# Nanobody design against a Planococcus SpoOB alpha-helical domain protein

The target was the SpoOB alpha-helical domain-containing protein from Planococcus.

Target sequence: MDDRLTVAQSLRHARHDFLNELQMIKLNLDLGRTDRAQALIRTYAEAAMHQSRLSALSMPETEEWLLTAGWRFPELRLVMSCEAKRAPRELDAVLCSWLEAFAENAKEAFSDAWPYPVELHIMEADGRFSLELSGPGDWSSLILDSSQLAIGKACGSDRSKVEIHAQMEG

Starting nanobody, numbered sequentially along the chain: QVQLVESGGGLVQAEGSLRLSCLVSGDFLKAIYLGWYRQAPGKQREFVARISSGGSTNYADSVRGRFTISKDNSKKTLYLQMGSLQPEDTAVYYCRLVWKYSYWGQGTQVTVSS

The two are predicted to dock like this:
């Protein structure tokens, strides 16, 4: 049995998050903290913009994974940005699989330091696609090699970085 | 869908050996990662061993040197060779496959008597 959320579960989570965001904005306005409220609005708008860019990449398995990761892996504070306009669609299932394996391994490894911030950046330039993860800690045991992905890593005791990259056709 | 069926569990004396098997129906060759986990009564499920599609293996510290994970692609089977078994190895052992999402087997009981 897989750990995928149903559509109904995902919609309930999304509604709960939307209501919580409205509550946080209203609370800060009620307390006279207009600058805090404006900063929250900017933060929420930027996250929505990155999700929209992600949807445009036509990688439905990876998109679903990234959109639901915050609910499935609340231990990871995953912050995603997407600057890519194209993606290697043939790698969609493999990328999704790698992200799932990484998140499960991180959940096992970081239980003492939760929530554990992970930044994820999706980029594309000159026909080269990249997905880069970074965060605190030594990720040496978390990062799986793959015969299907080109993976670069820099794992230090305090911070680690992993880049998955591919050349795109066309 | 992917189905995983574990076998090879049972009762064994301390210092004994067992070999667990996990037969996979479905996306065995596509899996980016296969692994073994275990759950003792009243405890959280814990990682035991994993093998990636690139061939790398990783083990929990508690089993390193005693357990060996391997796979047979032609039989679509994941194995865990368990040696030097101790009573604290008693648990239900689960296999796991990752392809897009995680899939879990139903588990096989391993009991190590002192």

All structures and outcomes described here were computed, and none was measured in an experiment.

## The CDRs across the target's helices and loops

Step 1, Y33V/S102H, ranked lower than the starting design, which remained the reference. In CDR1, Y33 had packed against target A101 and L144, while S102 in CDR3 had hydrogen-bonded to target E100, including through its backbone. Valine has less reach than tyrosine, and histidine may be too bulky for the serine's place. The variant could not be placed reliably on the target, so neither explanation could be checked.

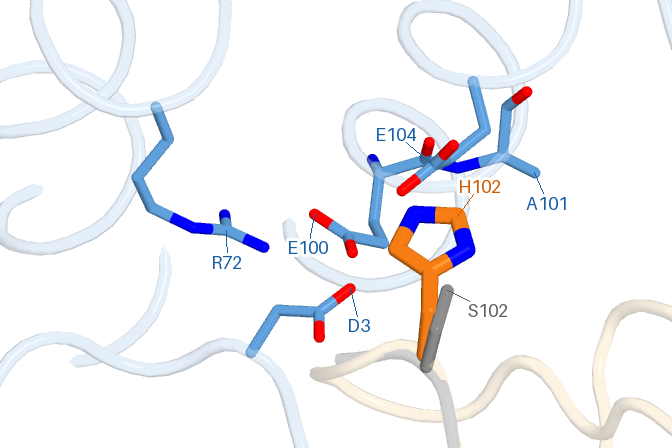
S102H laid onto the reference pose, with the old side chain in gray, the new one in orange and target residues D3, R72, E100, A101 and E104 in blue. These views use one predicted model apiece and draw its polar contacts as dashes; a bond that most other predictions lack is treated as absent in the text.

In step 2, S56L/Y103K lowered the predicted affinity. The CDR2 residue S56 had formed a hydrogen bond with target D145, which a leucine side chain cannot do. At the end of CDR3, Y103 had rested against target D2, an acid that could in principle suit lysine. With two swaps and no dependable pose, the loss could not be assigned to either.

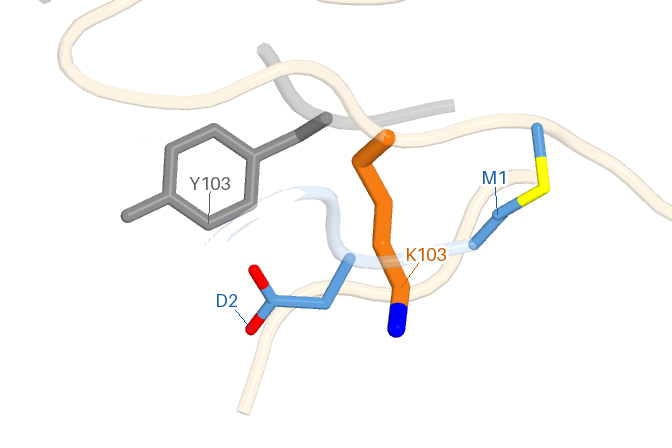
Y103K beside target M1 and D2.

S56A/K100I, in step 3, was predicted to destabilize the complex. Alanine, like leucine, lacks the hydroxyl that S56 had offered to target D145. In CDR3, K100 had packed on target E61 and A93, formed a salt bridge with E61 and made a backbone hydrogen bond to S97. Isoleucine cannot supply that charge. The binding geometry was uncertain, but either polar loss could have mattered.

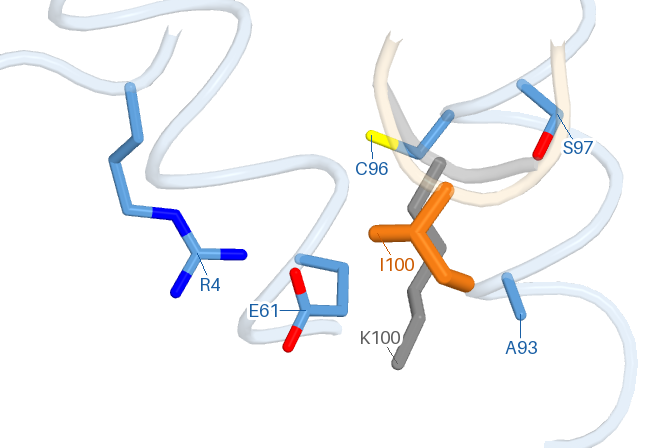
K100I among target R4, E61, A93, C96 and S97.

Step 4 tried N58Y/Y101G, which ranked below the reference. N58 in CDR2 had only grazed target S141, whereas Y101 in CDR3 had packed against target R4, W65 and R72. Glycine removes that whole ring and makes the loop more flexible. This seemed the likelier cause, although the added bulk at 58 was not tested separately and no reliable pose emerged.

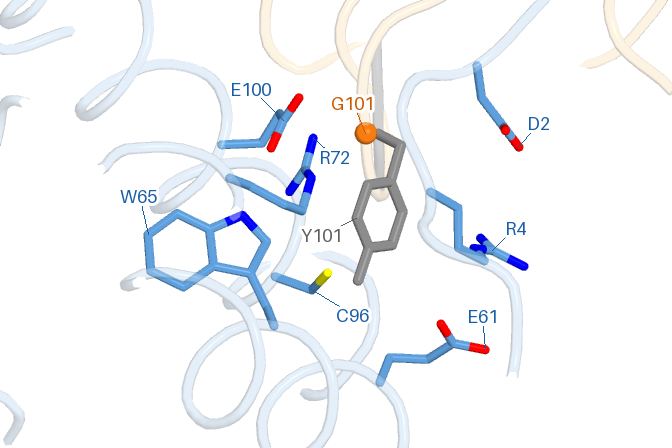
Y101G overlaid on the reference pose, with target D2, R4, E61, W65, R72, C96 and E100.

Predicted affinity also fell in step 5, with S52V/R96P. S52 in CDR2 had provided another hydrogen bond to target D145, and R96, at the base of CDR3, had packed and formed a salt bridge with target E104. Neither new side chain can make those polar contacts, and proline may also distort the strand entering the loop. The model did not settle on a placement.

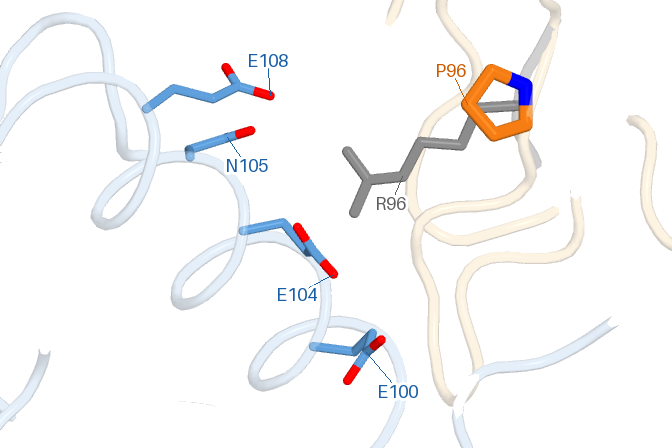
R96P laid onto the reference pose near target E100, E104, N105 and E108.

Step 6 made the single swap Y101L, and it ranked lower. Leucine is hydrophobic, but it lacks the flat ring that had lain against target R4, W65 and R72. Aromatic rings pair well with arginine and tryptophan, so hydrophobicity alone was probably insufficient here. That remained an inference, as the variant's pose was uncertain.

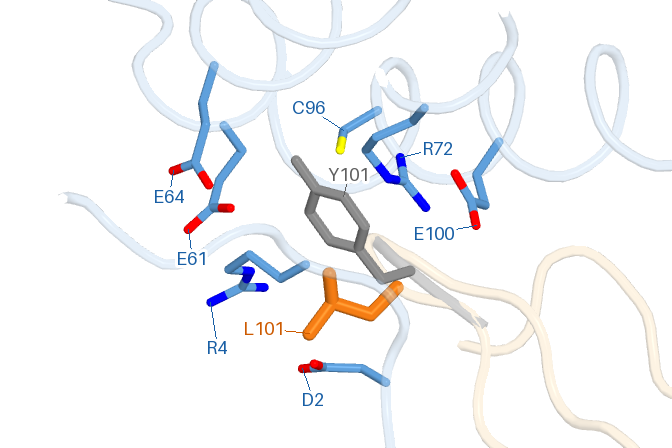
Y101L superimposed on the reference pose, with target D2, R4, E61, E64, R72, C96 and E100.

The step 7 pair, S52T/W99P, was predicted to destabilize the complex. Threonine keeps the hydroxyl that S52 had directed at target D145, though it adds a branch. Proline removes the large CDR3 ring that had covered target A93 and V94, and it restricts the backbone. The tryptophan swap was chemically the more drastic, but no trustworthy pose was available to separate the two.

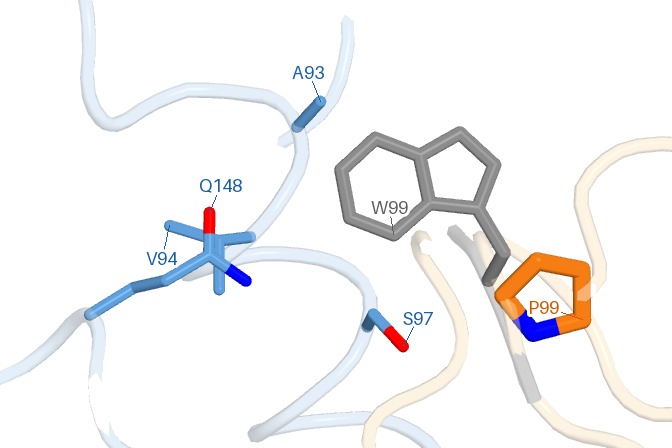
W99P with target A93, V94, S97 and Q148.

With Y101E in step 8, predicted affinity was again lower. Glutamate might have paired with target R4 or R72, but target D2 and E100 were also nearby, and the ring against W65 was gone. No convincing placement was found. Taken with the glycine and leucine variants, this suggested that the site preferred an aromatic side chain.

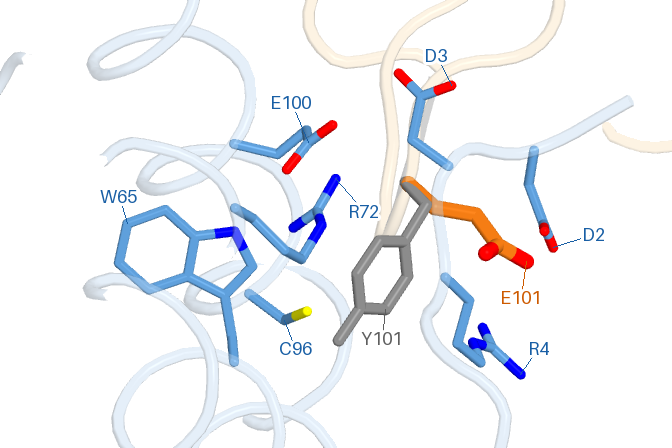
Y101E laid onto the reference pose among target D2, D3, R4, W65, R72, C96 and E100.

Step 9, G54H/Y103M, ranked lower, leaving the starting design as the reference. G54 in CDR2 had brushed target D145, S146 and S147, and histidine may have crowded that turn or restricted its backbone. Methionine replaced the ring that had touched target D2. The variant's position on the target was too uncertain to show which swap mattered.

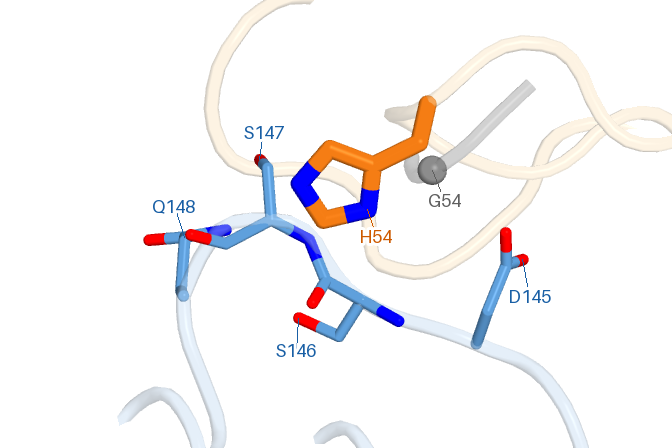
G54H overlaid on the reference pose beside target D145, S146, S147 and Q148.

## CDR1 and CDR2 along target residues 141 to 148

Step 10 made the single swap N58D, which ranked far higher and became the reference. Where the asparagine had only skimmed target S141, the aspartate packed on target I143. Binder S56 also gained contact with I143, while binder V98 lost its packing on target A101. CDR2 may have settled more closely against the target loop. An acid has no obvious preference for isoleucine, however, and the contacts did not explain so large a gain.

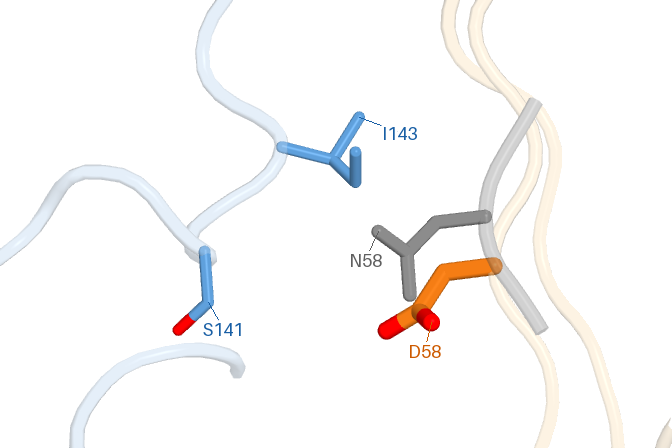
N58D with target S141 and I143.

K30N, in step 11, was predicted to destabilize the complex severely. The backbone of K30 in CDR1 had hydrogen-bonded to target Q148, which the asparagine hardly reached. Binder I32 lost its packing on target S146, and binder S56 and D58 both lost I143, although binder Y33 gained contact with target L144. Since asparagine has the same backbone groups as lysine, the swap probably acted indirectly, by shifting how the CDRs sat on the target loop.

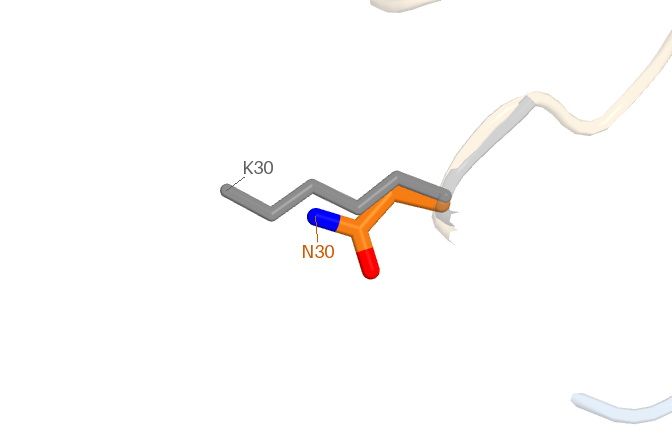
K30N, with no target residue near enough to be drawn.

Step 12 combined K30N/T57P, and predicted affinity was far below the reference. N30 again lacked the bond to target Q148, and proline gave up the light contact that T57 in CDR2 had made with target I143. Binder R50 lost its hydrogen bond and packing with target N105, along with its salt bridge to E108. Binder Y33 and R50 gained packing on target L144, and binder R96 gained a hydrogen bond to N105, but these evidently did not compensate. K30N had been costly alone, so the proline's share was unclear.

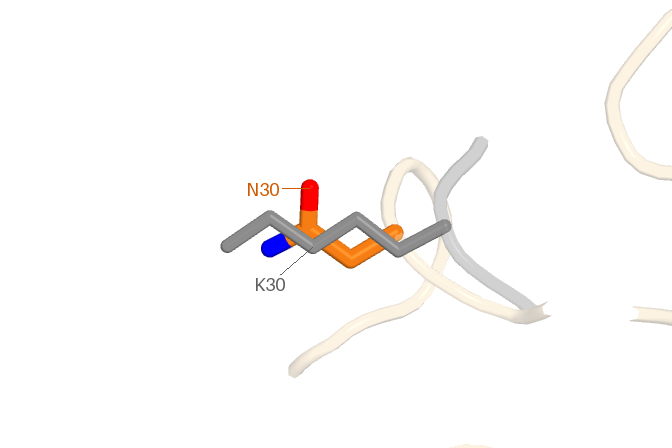
K30N in the double variant, with no target residue close enough to appear.

In step 13, Y33F/G55N ranked much lower, and the N58D design stayed the reference. Phenylalanine keeps the ring with which Y33 had packed on target A101 but drops the hydroxyl. G55 had made only glancing contact with target D145, and may have provided flexibility in the CDR2 turn. No reliable pose was obtained. Both replacements tried at 33 lacked a hydroxyl, but neither was tested alone.

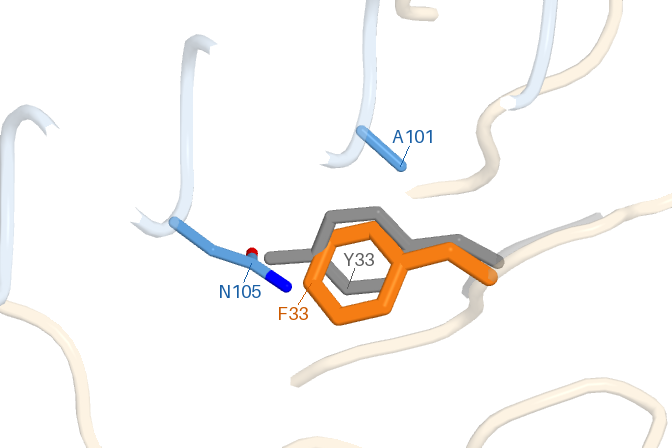
Y33F near target A101 and N105.

## CDR3 on the helix from A93 to E108

Step 14, R96K/V98I, was predicted to stabilize the complex, and both swaps were carried into the new reference. K96 kept the salt bridge to target E104 without the arginine's packing. I98 retained the valine's contacts with target S97 and E100 and also reached A101, recovering the contact lost in step 10. Elsewhere, binder K100 gained packing on target C96, and binder R50 lost packing on target N105. Keeping the charge while filling a little more space plausibly suited this helix, though neither swap was isolated.

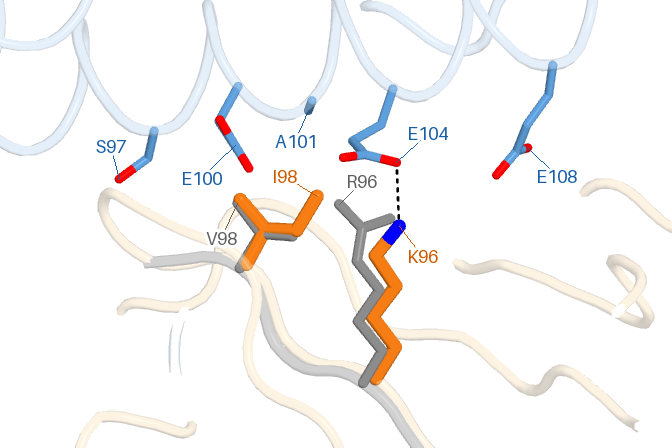
V98I and R96K against target S97, E100, A101, E104 and E108.

## The target's S146 to Q148 turn and N-terminus

Predicted affinity rose in step 15 with S53D/Y103K, and this variant became the reference. S53 in CDR2 had hydrogen-bonded to target S146 and S147. D53 kept bonds to S146 and the S147 backbone, gave up the one from its own backbone, and added a bond to Q148 and packing on S146. A carboxylate can accept several hydrogen bonds, which may suit this polar turn.

K103 packed on target D2 as the tyrosine had, with no salt bridge evident. Binder Y101 gained a hydrogen bond to the backbone of target W65 and packing on C96, a contact that binder K100 lost. Binder R50 regained its packing on target N105. Y103K had also appeared in the lower-ranked step 2, so it was at least tolerated here, but neither swap could take sole credit.

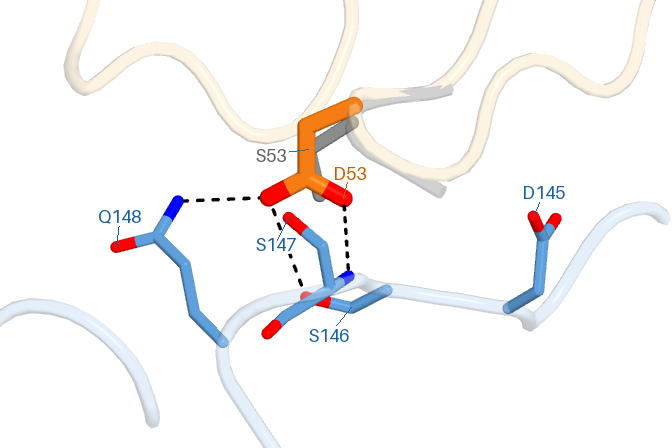
S53D beside target D145, S146, S147 and Q148.

Step 16, D53T, ranked far lower and was not kept. Threonine hydrogen-bonded to target S147 but lost the aspartate's bonds to S146 and Q148 and its packing on S146. Binder I32 and Y33 gained contact with target L144, while packing was lost between binder Y33 and target A101, R50 and N105, and S56 and I143. This single swap suggested that the branched, neutral side chain could not hold the turn as aspartate had.

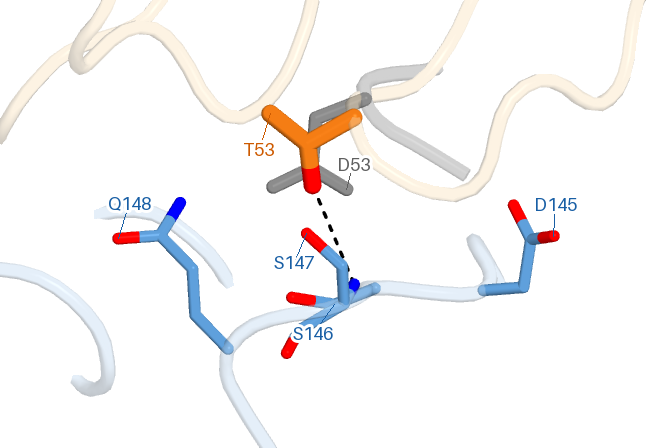
D53T with target D145, S146, S147 and Q148.

## What the target wants from a binder

The best design was the step 15 reference, carrying S53D/N58D/R96K/V98I/Y103K. It ranked far higher than the start, and its interface was predicted with confidence.

Final nanobody: QVQLVESGGGLVQAEGSLRLSCLVSGDFLKAIYLGWYRQAPGKQREFVARISDGGSTDYADSVRGRFTISKDNSKKTLYLQMGSLQPEDTAVYYCKLIWKYSKWGQGTQVTVSS

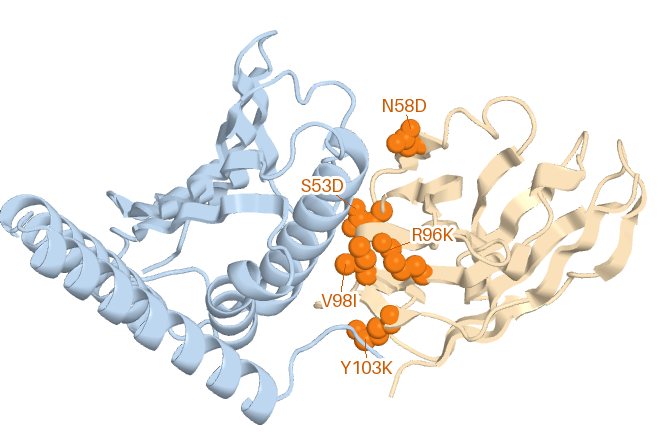
The whole final complex, with the target in pale blue, the binder in pale orange and the side chains that differ from the start as orange spheres.

Along the target's I143 to Q148 loop, the predictions favored short polar side chains in CDR2. Binder D58 lay against I143 and gave the only gain traced to a single swap. D53 bonded to target S146, S147 and Q148, while S52 and S56 offered hydroxyls to D145. From CDR1, K30 reached target Q148 through its backbone, I32 packed on S97, W98 and S146, and Y33 packed on A101 and I143 and bonded to the loop's backbone.

On the helices, the favored design met target acids with positive charges: binder R50 with E108, K96 with E104 and K100 with E61. Binder Y37 and S102 added hydrogen bonds to target E108 and E100. Hydrophobic bulk came from binder I98 over target A101 and W99 over A93 and V94, with the aromatic Y101 against target R4, W65 and R72.

The predictions argued most directly against asparagine at binder position 30, threonine at 53, and leucine or glutamate at 101. Evidence from paired swaps was less specific, but it favored avoiding prolines at 96 and 99, keeping the glycines at 54 and 55, and preserving the hydroxyls and charges that faced the target.